# Designing a minibinder against phosphoribosylanthranilate isomerase

A methionine lies among charged side chains on a surface helix of bacterial phosphoribosylanthranilate isomerase. This enzyme is the target, and a 94-residue minibinder meets it with strands and loops.

Target sequence: MFTKVCGLTTRQQIDKAISYGYDAIGIVTYAKSKRYCPHAKALELAMHAKGRVKTVVVGKTYEDVKDVAYAFDYTQIHEARQVPHLILALKEMPPAAIQYDYFIYDASIGSGTFKPFPEWVKTMADKIILAGGLNPQNVCAVIKAIRPFGVDVSSGVETQGVKDFGLMKAFIDAVRNCLD

Starting binder: GKRVTIRIFVGLEYLYLVVRIEDEDEEDEDEDEDEDVFVFYGKKKSDDDDELKKEIEKLKKKGMKIAKEKTGKDVTIESMTFEDKVLTVTLKLN

In silico complex, binder last:
Amino acid sequence: MFTKVCGLTTRQQIDKAISYGYDAIGIVTYAKSKRYCPHAKALELAMHAKGRVKTVVVGKTYEDVKDVAYAFDYTQIHEARQVPHLILALKEMPPAAIQYDYFIYDASIGSGTFKPFPEWVKTMADKIILAGGLNPQNVCAVIKAIRPFGVDVSSGVETQGVKDFGLMKAFIDAVRNCLD
Amino acid sequence: GKRVTIRIFVGLEYLYLVVRIEDEDEEDEDEDEDEDVFVFYGKKKSDDDDELKKEIEKLKKKGMKIAKEKTGKDVTIESMTFEDKVLTVTLKLN
């Protein structure tokens, strides 16, 4: 199953994600993020990761990422806007007019309340990367319920706001071992 | 020894200067690597190739000055490449 880890800020975190077998990494250039990576640092990390793992620059809007997007394999934004190499991340159904390489549905599962998925999510689950509050303890149950194309994790593999390598390993192991 | 690398990235609107100073034997280093990275940026003045080259040359000189200040050693260029909108300069410490 396609597995992405988001909010990486160091070369070591990238190297660990690669060694654990993550398919993609996210680097956040939105200034209000707890995992904010200034543009120059994001470019350095992209160069470090290039050719070894799929690289994604992440913003709320295209303006957060546009100056540096050229250095990444994909541009992830949280608005319905047509841009090159798009990963579209929304809390609702994607507009039919927007073309994207991947779609991330932000379900906000980690709020401590598991709500039923909307029918459109179940209908297109095999084309959805599922995000929003996933962690090593809940990811397998969510995979069994929805059977998504992939999963995306950020805070669910952190301890006190810092990427925890043990949790990163535990998360991808839970994903890899979930479906028998 | 120490390895010093200058990178100048050409964005759509900005130029980004990164100076990285690292020990060649550091394999385990974590968050402390960020303390050896010096970052500066400035809005790009022109898309003209000749003017852009002048701006990049200015930032390269700034990066070499930073490297000299931070290492306390004279610096010379060991290698220089420009690919994919990135100038990479490897420095020799003397």

All structures and effects here are computed rather than measured, resting on how a predictive model rates the interface.

Each mutant is made from the current lead, the best design so far, and compared with it. Mutations carry forward only when a mutant takes the lead. Residues are the binder's unless marked as the target's.

## E to L at position 22, V to M at position 86

E22 forms a salt bridge with target R11, and V86 rests on that methionine, target M47. The mutant is predicted to weaken binding. It has no reliable pose, so lost charge pairing and crowding are only possible explanations.

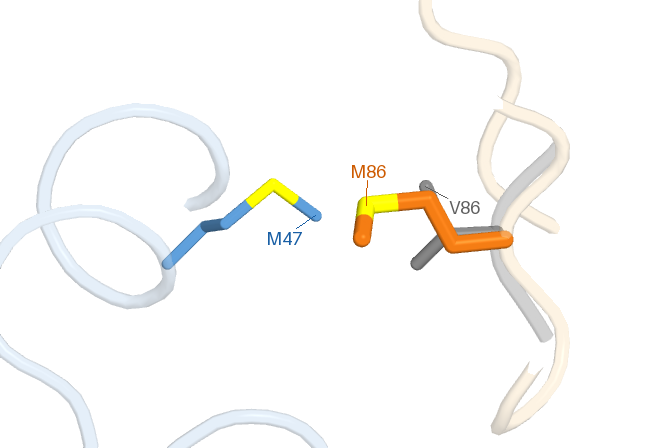
V to M at position 86 near target M47, with the old side chain gray, the new orange and the target blue. Each close-up shows one of several predicted models, with close polar atoms joined by dashes; the text goes by what most predictions agree on, which may be fewer bonds.

## F to L at position 9, K to S at position 85

F9, on the first strand, covers target L43, E44 and M47, while loop residue K85 lies against target Y70. Predicted binding weakens sharply. The binder cannot be placed confidently; perhaps the smaller side chains leave these surfaces uncovered.

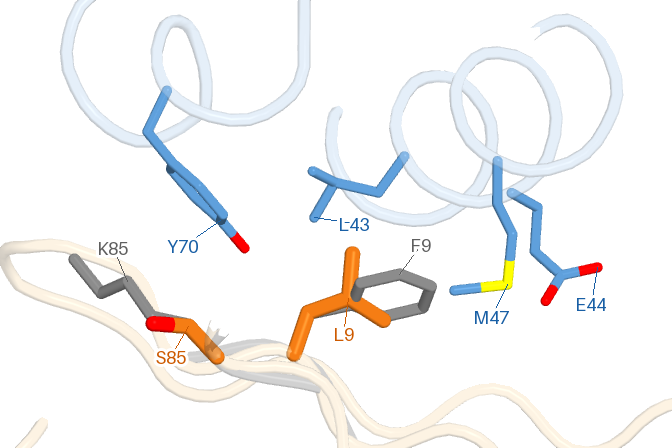
L replacing F9 and S replacing K85, near target L43, E44, M47 and Y70.

## F to I at position 9, K to Y at position 85

The same contacts with the target's helix and Y70 are involved. This pair is predicted to weaken binding greatly. No dependable pose emerges, and branched isoleucine may substitute poorly for a flat ring.

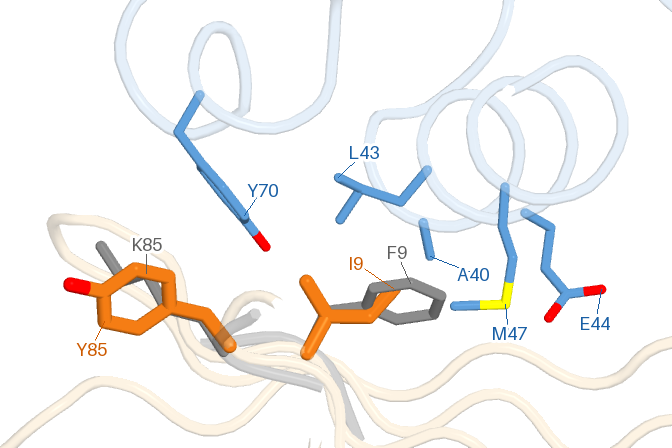
I replacing F9 and Y replacing K85, near target L43, M47 and Y70.

## R to Y at position 7, Y to K at position 14

R7 makes a salt bridge with target E44 and touches target M47. Y14, on the second strand, meets target D67 through packing and a backbone hydrogen bond. The mutations are predicted to strengthen binding greatly, and this mutant becomes the current lead.

Y7 lies across target E44 and M47, while K14 only grazes target D67. A ring may suit the methionine better than a charged group, and lysine may suit the acidic loop, but their contributions cannot be separated.

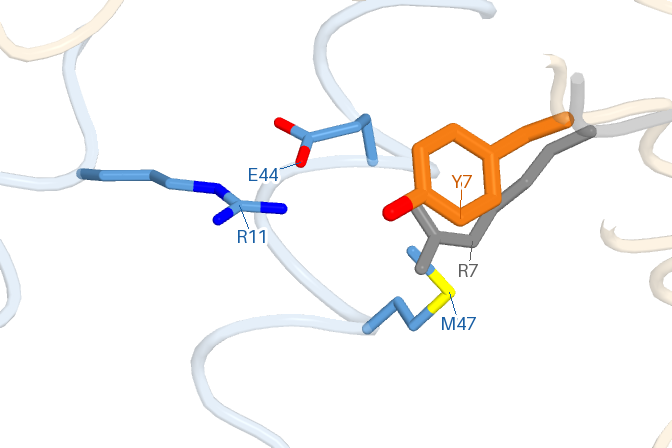
R to Y at position 7, near target R11, E44 and M47.

## Y to F at position 7, F to L at position 9

Both original rings contact target E44 and M47, and F9 also reaches target L43. Much weaker binding is predicted. The pose is uncertain; losing F9 is a recurring suspect, though the missing hydroxyl could also matter.

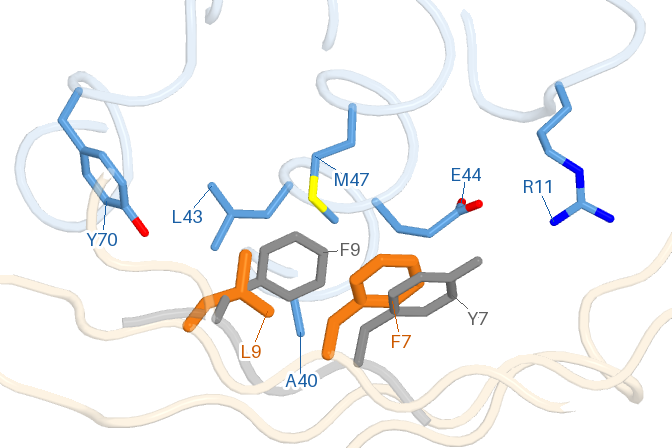
F replacing Y7 and L replacing F9, near target L43, E44 and M47.

## F to V at position 9, R to K at position 20

F9 sits on the target helix, while R20 pairs with target E44 and lies against the similarly charged target R11. Modelled binding weakens severely. With no trustworthy pose, one can only suggest that the shorter side chains miss their partners.

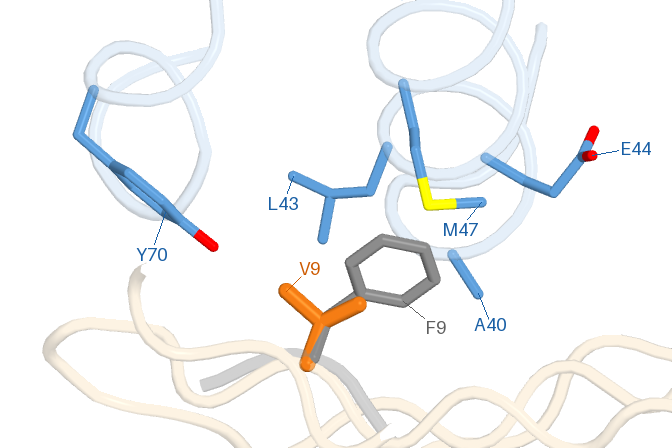
F to V at position 9, near target L43, E44 and M47.

## V to F at position 39, Y to E at position 41

Neither third-strand residue touches the target steadily in the current lead. Predicted binding is essentially unchanged, so the lead stands. F39 settles on target A40 and K41, and E41 brushes target H39. Added contact need not bring a net gain.

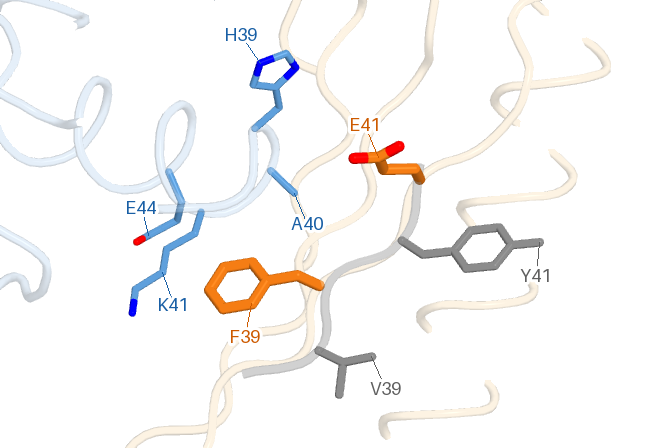
F replacing V39 and E replacing Y41, near target H39, A40 and K41.

## L to I at position 12, R to L at position 20

Loop residue L12 touches target K66 and D67, with backbone hydrogen bonding to the latter. R20 pairs with target E44. These mutations are predicted to weaken binding. I12 loses the backbone-to-backbone bond and L20 cannot form a salt bridge. New bridges, from E13 to target K66 and E22 to target R11, apparently do not compensate.

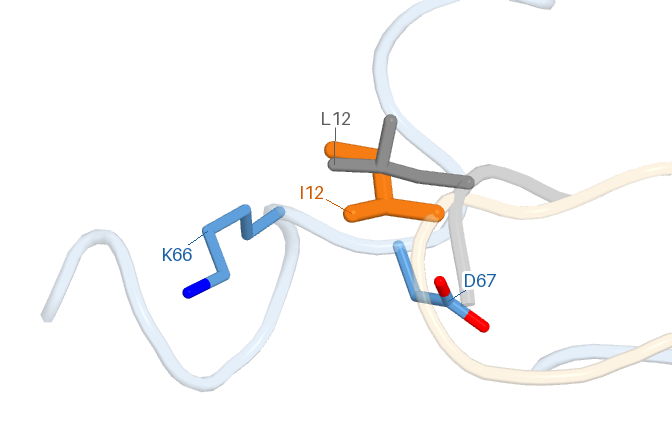
L to I at position 12, near target K66 and D67.

## V to I at position 18, R to Y at position 20

On the second strand, V18 contacts target A40 and E44, beside the salt bridge from R20. A large weakening of binding is predicted. Both replacements preserve packing, but Y20 cannot pair its way into that bridge. The missing charge is a likely cause, although the bulk of I18 may contribute.

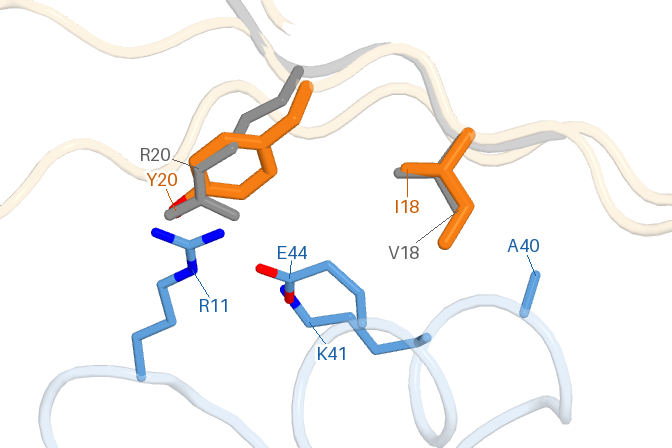
I replacing V18 and Y replacing R20, near target R11, A40 and E44.

## E to K at position 13, E to N at position 31

E13 makes a backbone hydrogen bond to target D67 despite their like charges, and E31 skims target Q12. Binding is predicted to weaken. Both contacts persist and the repulsion disappears, so the contacts do not explain this result.

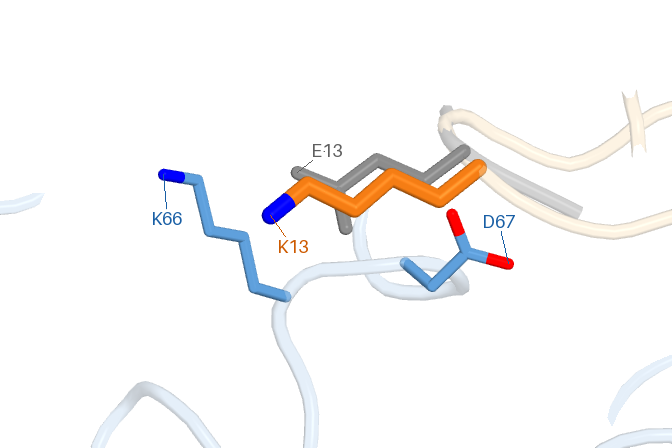
E to K at position 13, near target K66 and D67.

## Y to N at position 16, V to Y at position 18

Y16 hydrogen-bonds to target H39 and D67 and also nestles against target A40, L43 and V68. V18 touches target A40 and E44. The pair is predicted to weaken binding drastically. No reliable pose results; asparagine probably cannot span the same surface, and tyrosine may crowd position 18.

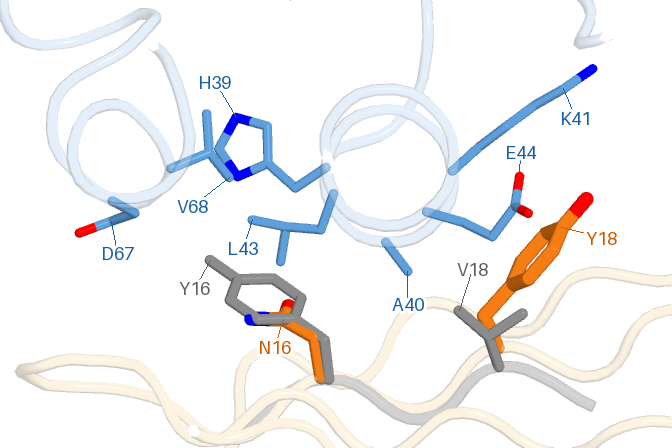
N replacing Y16 and Y replacing V18, near target H39, A40, E44 and D67.

## F to Y at position 9, E to Q at position 31

F9 spans target L43, E44 and M47, whereas E31 hardly reaches target Q12. Computed binding is far weaker. Y9 retains only target L43, and Q31 has no steady partner. This suggests that the patch accommodates an added hydroxyl poorly.

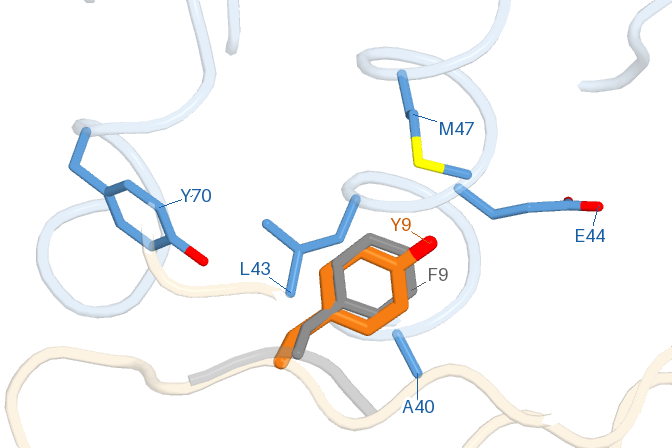
F to Y at position 9, near target L43, E44 and M47.

## G to D at position 11, F to E at position 38

G11 lightly touches target D67 and Y70, while F38 has no lasting target contact. The mutant is predicted to weaken binding greatly. Its placement is uncertain. Target D67 might repel the aspartate, or either mutation might disturb the binder's fold.

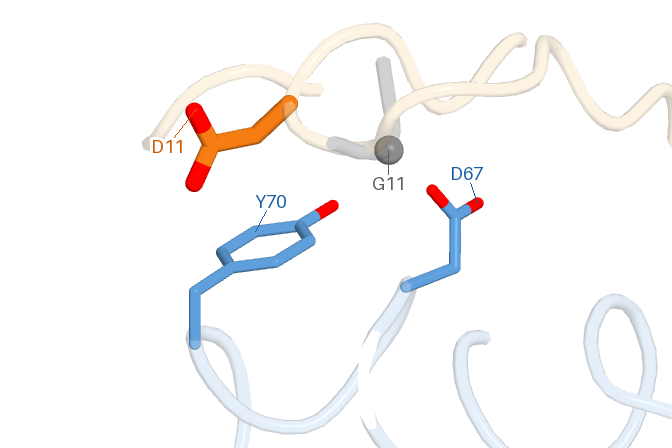
G to D at position 11, near target D67 and Y70.

## L to G at position 12, V to F at position 39

L12 lies against target K66 and hydrogen-bonds to target D67 through its backbone; V39 lacks a steady contact. Binding is predicted to strengthen, making this mutant the current lead.

G12 only brushes target D67 and Y70, the backbone bond to target Y70 shifts from V10 to G11, and F39 covers target A40 and K41. Since F39 earlier brings no gain alongside E41, glycine may help by relaxing the loop, but neither mutation is tested alone.

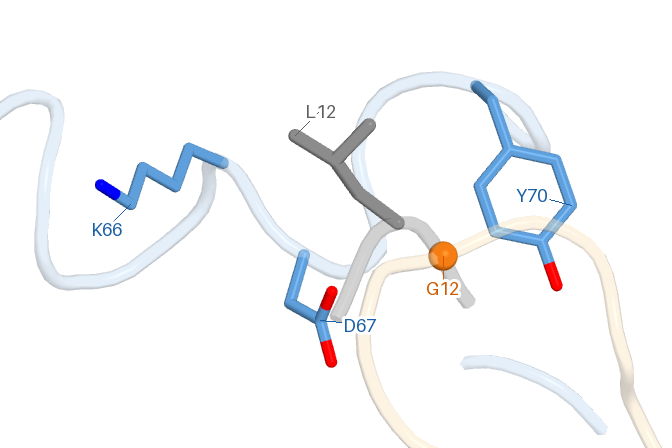
L to G at position 12, near target K66, D67 and Y70.

## Y to R at position 7, K to R at position 85

Y7 rests on target E44 and M47, and K85 on target Y70. Predicted binding weakens steeply. R85 keeps its contact and R7 regains the salt bridge, but V18 loses touch with target E44. Uncharged packing may serve position 7 better than charge pairing.

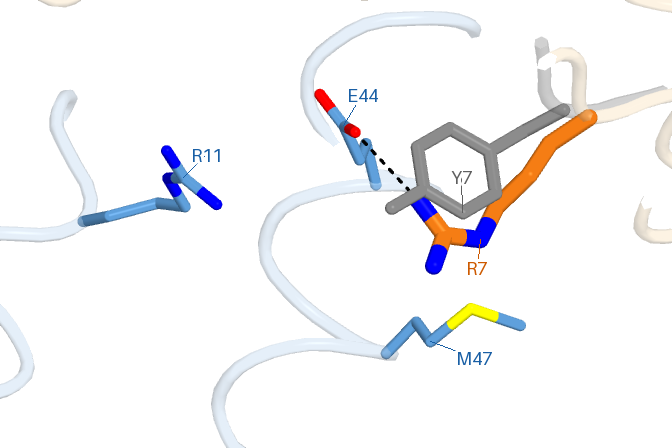
Y to R at position 7, near target R11, E44 and M47.

## Y to M at position 7, D to Y at position 34

Y7 covers target E44 and M47, while loop residue D34 grazes target R11. The prediction leaves binding about level, and the lead stays. M7 reaches the same partners and Y34 has no steady contact, suggesting that position 7 can manage without a ring.

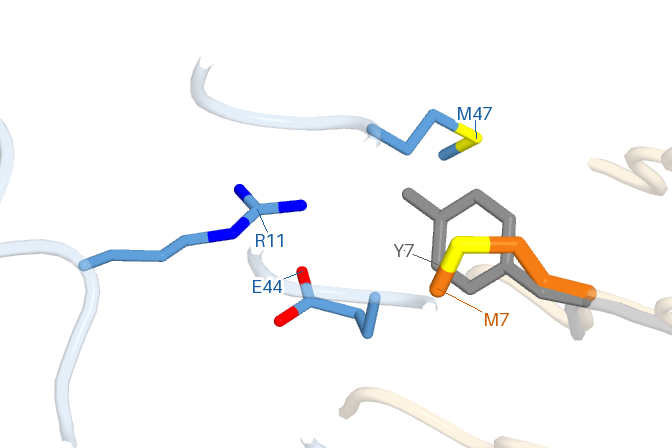
Y to M at position 7, near target R11, E44 and M47.

## K to Y at position 14, D to N at position 32

K14 now makes a backbone hydrogen bond to target D67, and D32 has no stable target partner. The mutations are predicted to weaken binding substantially. Y14 keeps the bond and adds packing, but Y7 and F9 lose target E44, and V18 loses target A40. The ring may shift the binder's seat on the helix.

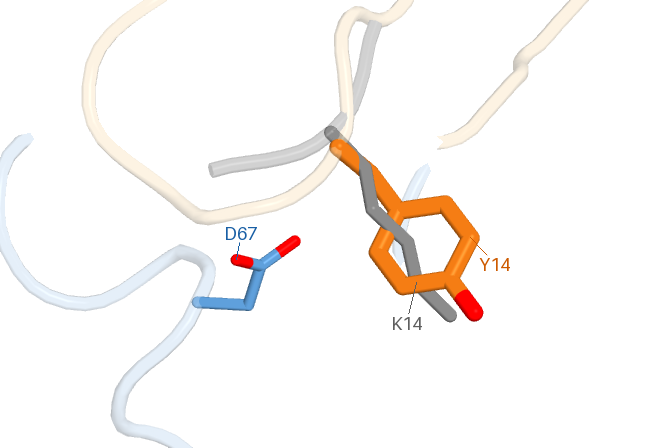
K to Y at position 14, near target D67.

## F to V at position 9, D to Q at position 34

F9 lies over target L43, E44 and M47, and D34 scarcely meets target R11. Far weaker binding is predicted. The pose is unresolved, plausibly because valine is too small to replace the ring.

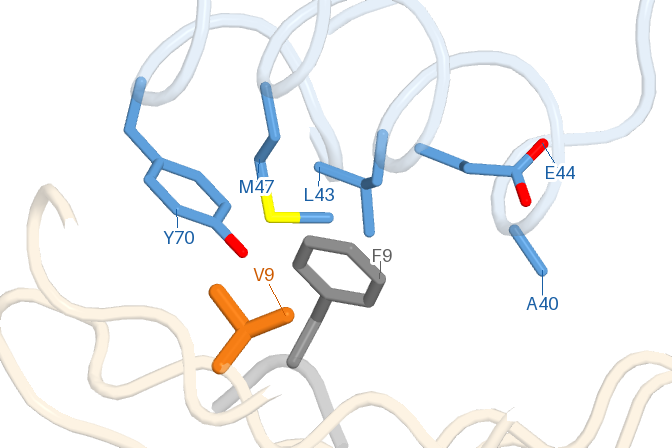
F to V at position 9, near target L43, E44 and M47.

## What this target wants

The best design carries R to Y at position 7, L to G at position 12, Y to K at position 14 and V to F at position 39. It has a confidently modelled interface and is predicted to bind far more strongly than the start.

Final binder: GKRVTIYIFVGGEKLYLVVRIEDEDEEDEDEDEDEDVFFFYGKKKSDDDDELKKEIEKLKKKGMKIAKEKTGKDVTIESMTFEDKVLTVTLKLN

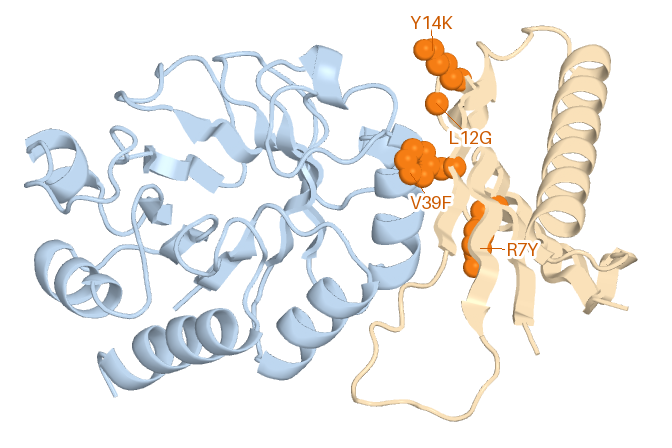
The final complex, with the target pale blue, the binder pale orange and mutated side chains as orange spheres.

The predictions favor phenylalanine at position 9, over target L43, E44 and M47, and an uncharged tyrosine or methionine at position 7. They also favor Y16 linking target H39 and D67, compact valines at positions 18 and 86, and R20 paired with target E44. Near target D67 and Y70, the preferred combination is glycine at positions 11 and 12, glutamate at 13 and lysine at 14. At the edges, F39 covers target A40 and K41, D84 pairs with target K50, and K85 rests on target Y70.

Because mutations come in pairs, these preferences remain inferences. The predictions argue against shrinking Y16, replacing R20, restoring R7 or Y14 and, most consistently, making F9 smaller or more polar.